Minibinder variants against fluoroacetyl-CoA thioesterase

The binder covers a surface of fluoroacetyl-CoA thioesterase formed by an N-terminal loop, the β-strand that follows it and a neighbouring helix. All structures and binding outcomes here are predictions, with no measured affinities behind them.

Target sequence: MKGILQPGLTFQFTFVVPENKTVPFLYPEAEEFQVMPKVLATGFMVGLFEWACIKAVNPYLDWPKEQTVGTDVKLSHIAATPPGLTVKVIVRLEQIEGKKLLFHVEGHDGIDQISSGTHERFIIDAARFNERAKRKARLSVEERED

Starting minibinder, 94 residues: GYRVDLTVLPNSATVEQFDLADKSGKPESYATIPAGPEVIAMLKKLAKKKGVEAEIEENGLTLTAGKDKVELPIDFMGVKKKQKAALKITDKSN

A model of the two together, with the target as the first chain:
């Protein structure tokens, strides 16, 4: 007796912001990031939303043979969160169109609502997706050998 | 270990995961799972029983009492392998 994936599914978790999820850690090779404030990076906030959406949906899939990949992110990230604060990450499945899943997402750091928006994921067959990626990589190698 | 607090609603269940080592009393995760009438009916039945066992794993919660069994598709924070969990069921489905 299993549930069916349908709109209204929600998931949330908490995440204590570590120093290694601050802006300088996005790309260690980027000098511009190294001088920026040490607060939760927007890129890592996106990662948290992806993680929560994945955890909400995976139980309904033949995981890891079936997975989801992110196909769209639209969000604002309007308040800074220093390391040590706890972010509550909240996602809700709003709409299903075939293999396409649309989520509402929000983040809160105990003081502010720091982020909100939408996230789209697409259900994939992992083996087929991986083979397509390998094919692209082979084409790149062939071009360099010229 | 973990404790799972499950609340039965008319068309869904909420599931809260608590770490028993965490004295704060704050949940590790919280989910709302839409469910059809057959699943809700079984959850209501289990809510009236004593000795309902809860087993959690990476992608699911299994509740068992004798022949009665329900599996809920839910992920838990920090759970890698199948293990028993403490359980509280509250029926608010009317």
């Amino acid at each position: 007796m299993k549930g069916i994936l349908q709109p209204g599914l929600t998931f949330q978790f908490t995440f204590v912001v570590p120093e290694n999820k601050t802006v300088p850690f996005l790309y260690p090779e980027a000098e511009e990031f190294q001088v920026m404030p040490k607060v939760l990076a927007t890129g890592f906030m996106v990662g948290l939303f992806e993680w929560a959406c994945i955890k909400a949906v995976n139980p309904y899939l033949d995981w890891p043979k079936e997975q989801t990949v992110g196909t769209d992110v639209k969000l604002s990230h309007i308040a800074a969160t220093p390391p040590g604060l706890t972010v509550k990450v909240i996602v809700r499945l709003e709409q299903i169109e075939g293999k396409k899943l649309l989520f509402h997402v929000e983040g809160h750091d105990g003081i502010d609502q720091i982020s909100s928006g939408t996230h789209e994921r697409f259900i994939i067959d992992a083996a087929r997706f991986n083979e397509r990626a390998k094919r692209k990589a082979r084409l790149s190698v062939e071009e360099r050998e010229d | 270990g973990y404790r799972v607090d499950l609340t039965v609603l008319p068309n869904s269940a909420t599931v809260e995961q608590f770490d028993l080592a965490d004295k704060s009393g704050k949940p590790e995760s919280y989910a709302t799972i839409p469910a059809g009438p057959e699943v809700i009916a079984m959850l209501k039945k289990l809510a009236k029983k004593k000795g309902v066992e809860a087993e959690i794993e990476e992608n699911g919660l299994t509740l068992t009492a004798g022949k009665d069994k329900v599996e809920l598709p839910i992920d838990f924070m920090g759970v890698k392998k199948k293990q028993k969990a403490a359980l509280k069921i509250t029926d608010k489905s009317n």

At the start, Tyr30 and Thr32 in the binder's third strand form backbone hydrogen bonds with target Gln12 and Thr10. Binder loop residues Asn59, Pro73, Asp75 and Met77 lie against the target helix. Each round mutates the best design so far, the incumbent, and is compared with it.

Round 1 tests E38V in the binder's first helix, and predicted binding is reduced. Glu38 rests against target Met1, whereas valine makes no lasting contact, and binder Val39 also loses Met1. Valine's low helix propensity may contribute.

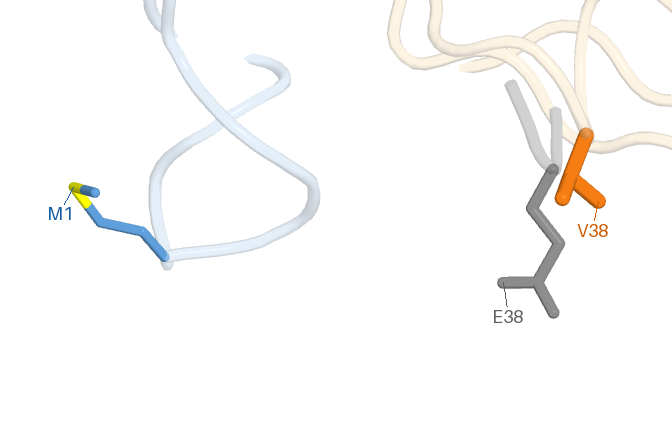
E38V beside target Met1, with the old side chain gray, the new one orange and target residues blue. These views use one predicted model apiece and draw its polar contacts as dashes; the text goes by what most predictions agree on, which may be fewer bonds.

In round 2, E38Y greatly reduces predicted binding. The variant cannot be placed reliably on the target, so what replaces the Met1 contact is unknown. Both results suggest that this position disfavors more hydrophobic side chains.

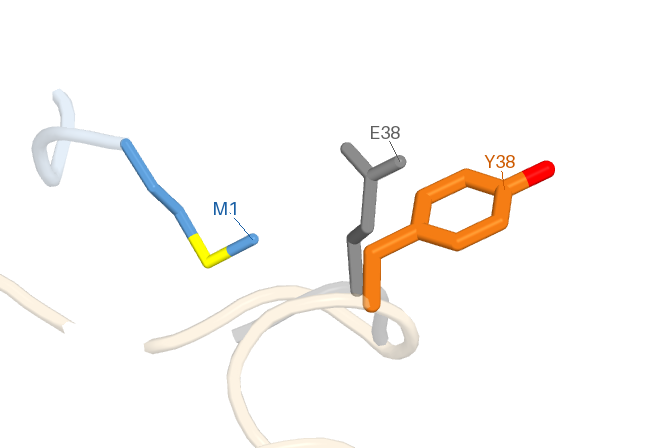
E38Y laid onto the earlier design's pose, with target Met1.

Round 3 combines the loop mutations P27K and I74V, and predicted binding is improved. Pro27 only grazes target Thr14, while Lys27 forms a hydrogen bond with it involving the backbone. Val74, like isoleucine, just reaches target Pro59, and binder Phe76 gains a backbone hydrogen bond to target Lys55. Removing proline may let its loop settle closer, but neither mutation is tested alone. Both are carried forward.

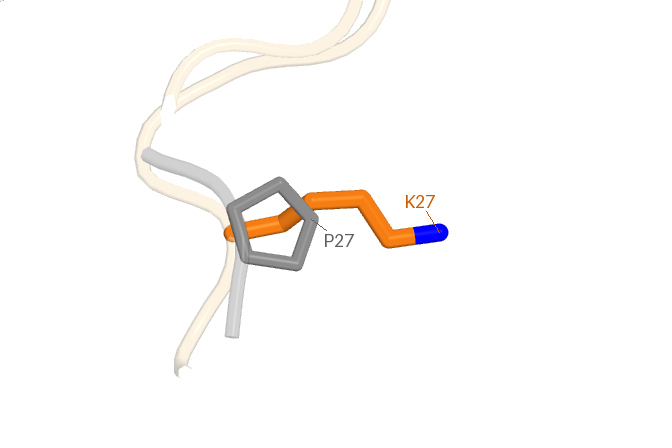
P27K, with no target residue close enough to be drawn.

With N59D and M77Q in round 4, predicted binding is sharply reduced. Asp59 still meets target Pro59. Met77 lies among target Phe11, Phe13, Trp51 and Lys55, but glutamine keeps only Phe13. Binder Phe76 also loses its hydrogen bond, and Asp75 its contact with target Pro59. A polar amide probably suits this aromatic patch poorly, although N59D may share the cost.

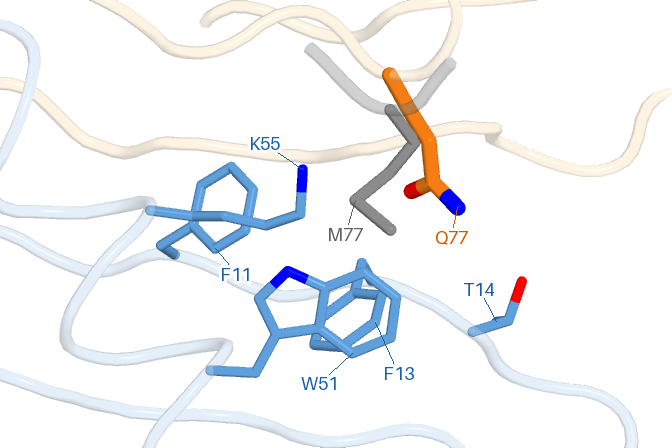
M77Q with target Phe11, Phe13, Thr14, Trp51 and Lys55.

Round 5 introduces Y30I, which greatly reduces predicted binding. Tyr30 pairs its backbone with target Gln12 and leans against that residue. The isoleucine variant has no dependable modelled placement, so contacts cannot explain the loss.

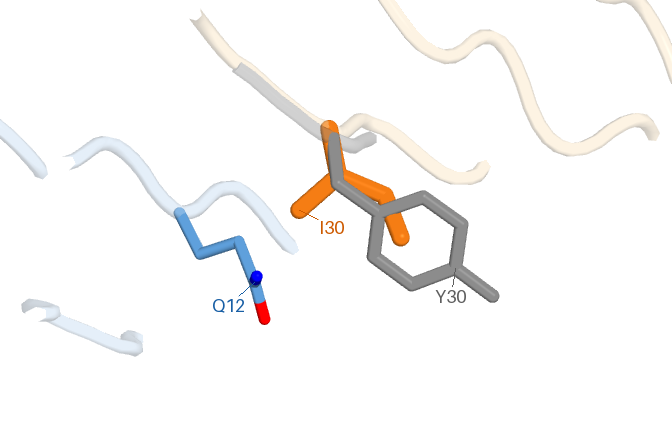
Y30I laid onto the earlier design's pose, with target Gln12.

Round 6 pairs K26Y with M77K, and predicted binding is strongly reduced. Binder loop position 26 skims target Thr14 with either side chain. Lys77 leaves the aromatic patch and only brushes target Lys55, while binder Asp75 and Phe76 lose the same contacts as in round 4. Lost hydrophobic packing and repulsion between the lysines are plausible causes, though M77K is not isolated.

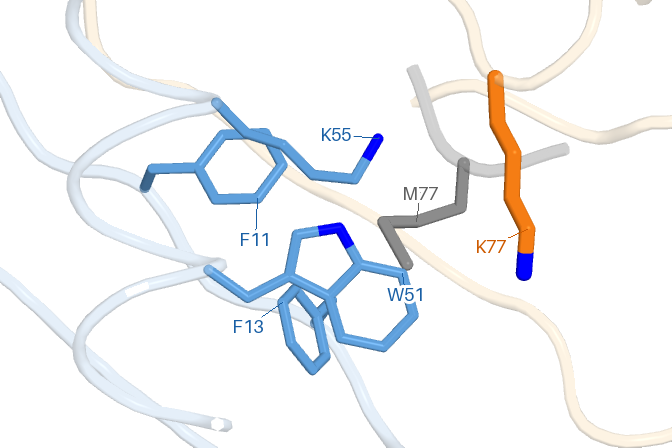
M77K with target Phe11, Phe13, Trp51 and Lys55.

For E28L in round 7, the reduction in predicted binding is large. Glu28, in the binder's third strand, has only marginal contact with target Gln12, Phe13 and Thr14, yet the leucine variant cannot be positioned reliably. Such light contacts leave the result unexplained.

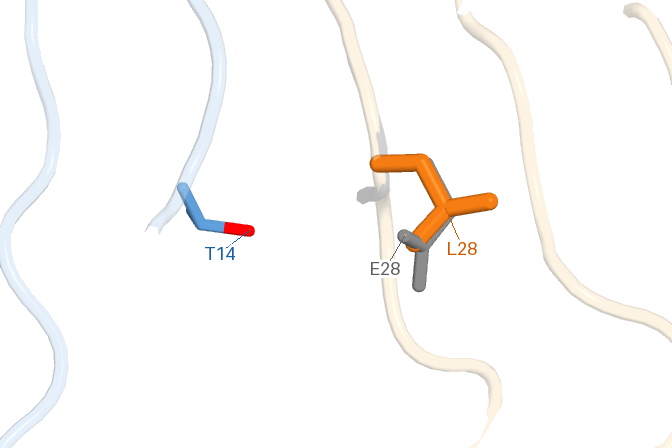
E28L laid onto the earlier design's pose, with target Thr14.

Round 8 makes S29N and N59S, and predicted binding is greatly reduced. The strand residue Asn29 retains target Phe11, and Ser59 retains target Pro59. The losses lie elsewhere, as binder Asp75, Phe76 and Met77 give up interactions with target Pro59, Lys55 and Phe11, respectively. Either mutation might shift how that loop sits.

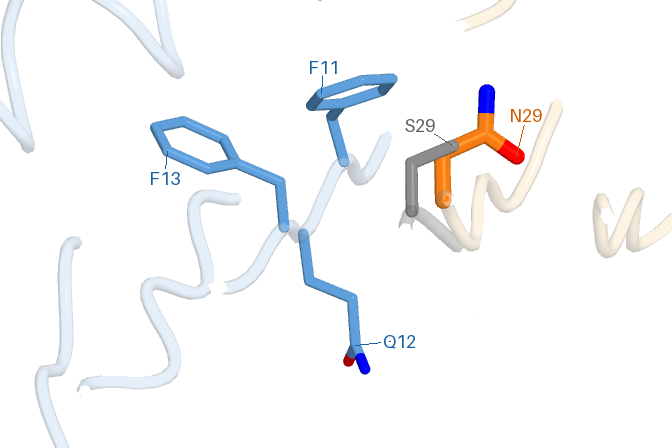
S29N with target Phe11, Gln12 and Phe13.

In round 9, D75P improves predicted binding. Asp75 contacts target Lys55 and Pro59 and forms a salt bridge with the lysine. Proline gives up the salt bridge, keeps both neighbours and adds target Phe11, while binder Asn59 gains target Asn58. The nonpolar ring probably suits the edge of the aromatic patch better than a carboxylate, and it may stiffen the loop. D75P joins the incumbent.

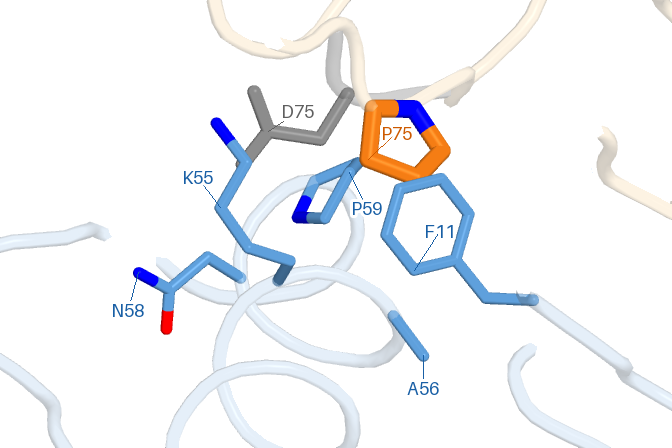
D75P with target Phe11, Lys55, Ala56, Asn58 and Pro59.

Round 10 tests Y30F, leaving predicted binding essentially unchanged. Phenylalanine preserves the backbone pairing and packing with target Gln12, so the hydroxyl appears dispensable. The incumbent keeps Tyr30.

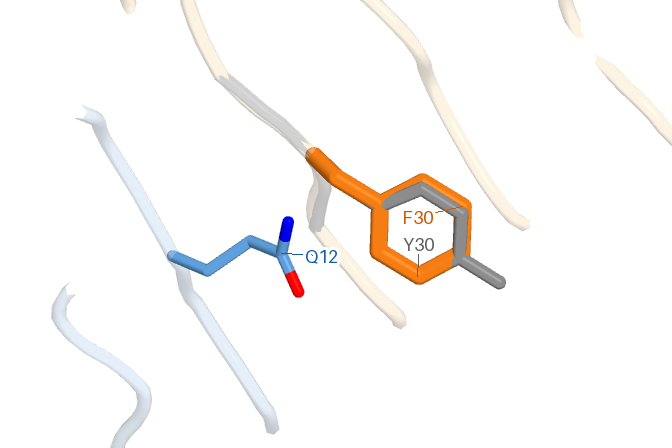
Y30F beside target Gln12.

K26M and F76E come together in round 11, and predicted binding is strongly reduced. Binder position 26 trades a faint contact with target Thr14 for one with Thr86. Glu76 loses the backbone hydrogen bond to target Lys55, and binder Met77 parts from target Phe11 and Trp51. Phe76 may hold this loop in shape, though K26M could also contribute.

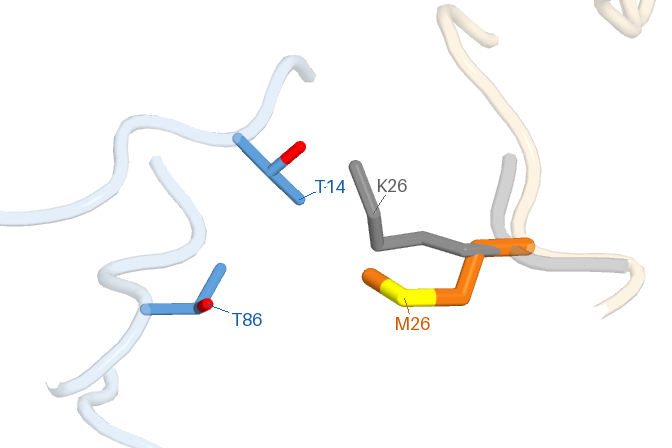
K26M with target Thr14 and Thr86.

Round 12 combines Y30T and M77E, which reduce predicted binding. Thr30 maintains the pairing and packing with target Gln12. Glu77 keeps target Phe13 and forms a salt bridge with Lys55, but loses Phe11 and Trp51, and the hydrogen bond from binder Phe76 disappears. The charge pair may not make up for the lost hydrophobic contact, although removing the ring at position 30 could matter too.

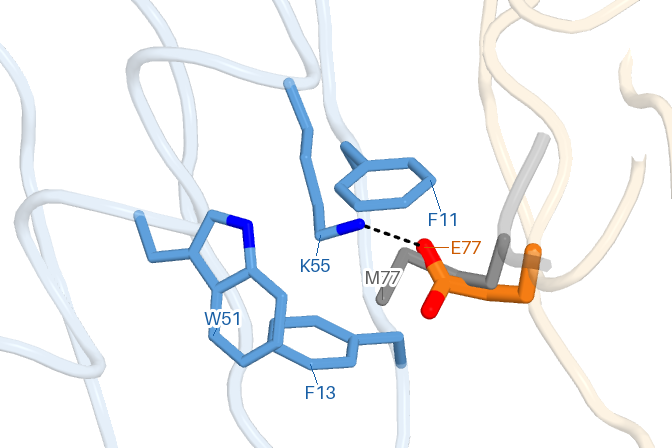
M77E with target Phe11, Phe13, Trp51 and Lys55.

After E38S in round 13, predicted binding is about the same, and the mutation is not kept. In this incumbent neither glutamate nor serine engages the target consistently. The earlier losses at this position may therefore reflect hydrophobicity or shape more than a need for target Met1, though they arise in a different background.

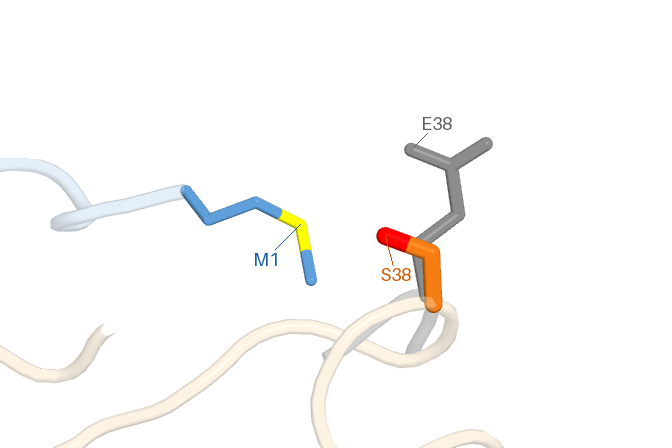
E38S with target Met1.

Round 14 introduces K26E and E58P, with predicted binding effectively unchanged. Glu26 drops a glancing contact with target Thr14, and Pro58 still grazes target Lys55 but no longer Trp63. Both loop positions seem peripheral, and the incumbent stands.

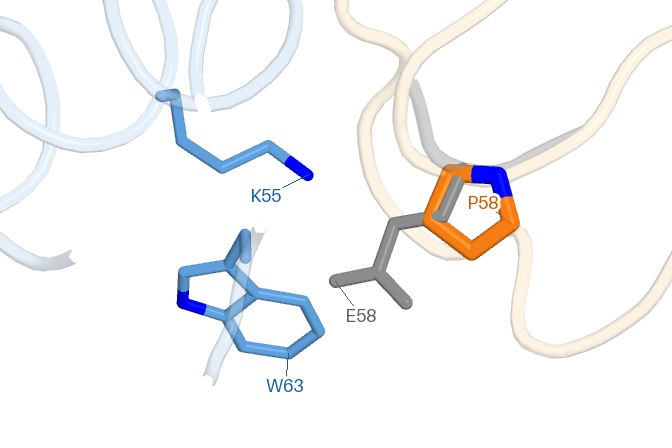
E58P with target Lys55 and Trp63.

In round 15, A31L leaves predicted binding about level. Ala31 lightly touches target Thr10 and Phe11. Leucine sits more fully against Phe11, but binder Thr32 loses its packing and some hydrogen bonding with Thr10. The gain and loss may cancel, and Ala31 stays.

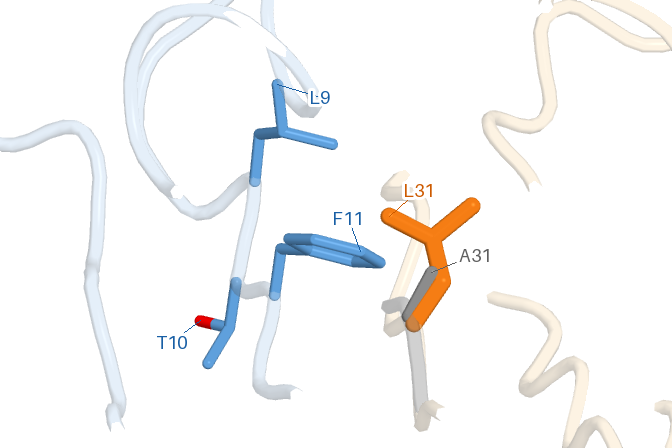
A31L with target Leu9, Thr10 and Phe11.

Round 16 pairs N59I with V70I, and predicted binding is reduced. Ile59 keeps target Asn58 and Pro59 and adds Trp63, while binder Glu58 gains a salt bridge with target Lys55. Position 70, in the binder's sixth strand, has no persistent target contact in either form. The added contacts do not explain the decline.

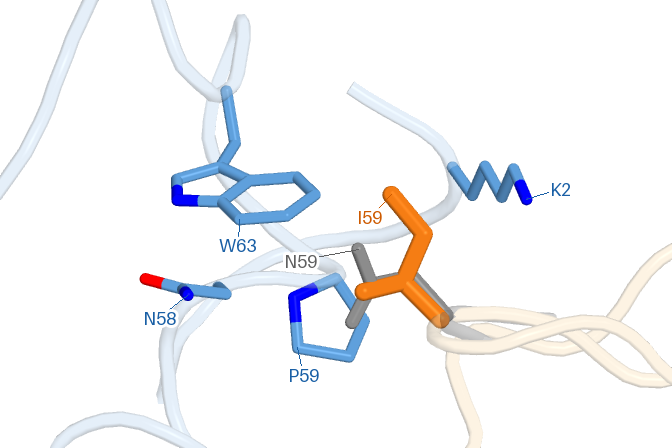
N59I with target Lys2, Asn58, Pro59 and Trp63.

Round 17 tests N59V alone, which reduces predicted binding. Valine holds target Pro59 but loses Asn58. Since isoleucine retains both in a variant that also ranks lower, a likelier common cause is that β-branched side chains fit this binder loop less well than asparagine.

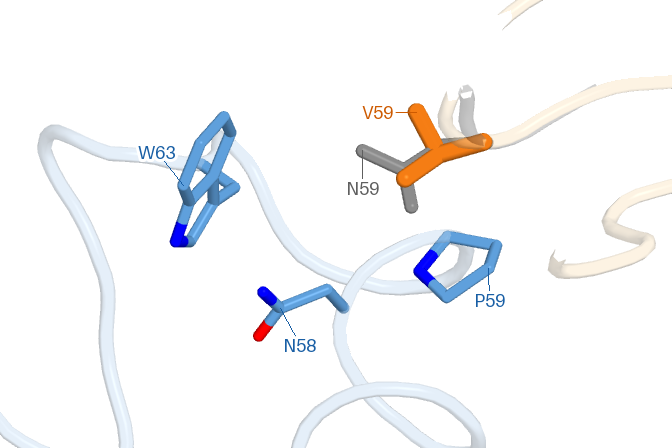
N59V with target Asn58, Pro59 and Trp63.

With T32S and L72K in round 18, predicted binding is essentially unchanged. Ser32 keeps only the backbone pairing with target Thr10, and binder position 72 stays clear of the target. Binder Glu58 gains a salt bridge with target Lys55, while binder Pro75 exchanges Lys55 for Ala56. The backbone may matter most at position 32, unless these shifts compensate. Neither mutation is kept.

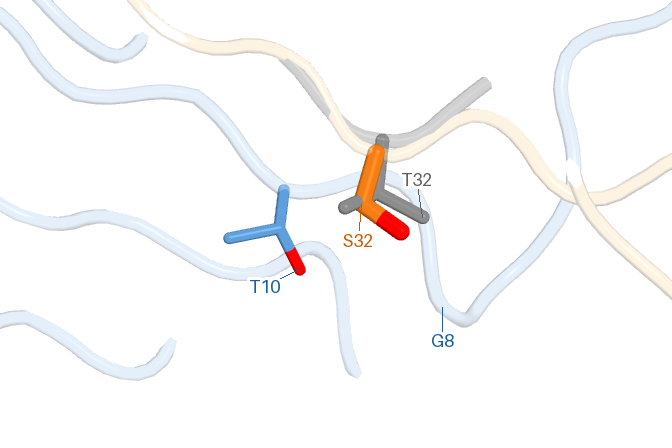
T32S with target Gly8 and Thr10.

The best design overall comes from round 9 and carries P27K, I74V and D75P. Its predicted binding is greatly improved over the start, and its interface is modelled with confidence.

Final sequence: GYRVDLTVLPNSATVEQFDLADKSGKKESYATIPAGPEVIAMLKKLAKKKGVEAEIEENGLTLTAGKDKVELPVPFMGVKKKQKAALKITDKSN

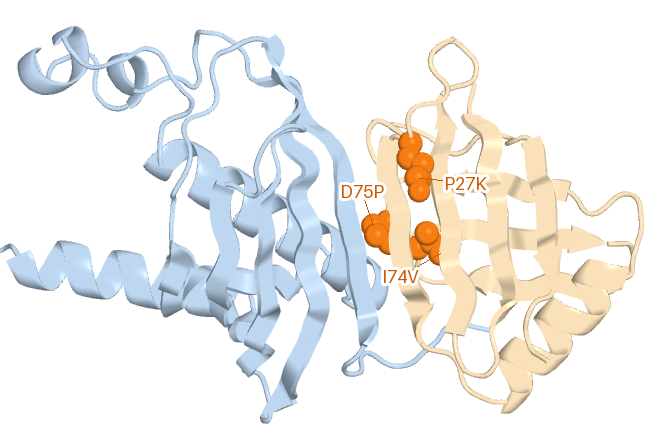
The final complex, with the target pale blue, the binder pale orange and side chains that differ from the start as orange spheres.

The predictions favor a binder that pairs with the target strand and covers the adjacent aromatic patch with nonpolar side chains. Binder positions 30 and 32 supply the backbone hydrogen bonds, with tyrosine or phenylalanine at 30 and threonine, or possibly serine, at 32. Beside them, Ser29 meets target Phe11, and Pro34 meets target Gln6, Gly8 and Leu9. Against the helix and patch, the favored binder loop has Pro73, Pro75, Phe76 and a flexible, hydrophobic Met77. Asparagine is preferred at binder position 59, and Lys27 and Val74 are favored as a pair.

In the binder, the predictions disfavor leucine at 28, isoleucine at 30, valine or tyrosine at 38 and β-branched hydrophobic residues at 59. Polar or charged residues at 77 and glutamate at 76 also look unfavorable, although that evidence comes from paired mutations. Near target Lys55, nonpolar contact with the aromatic patch appears to do more for predicted binding than a salt bridge.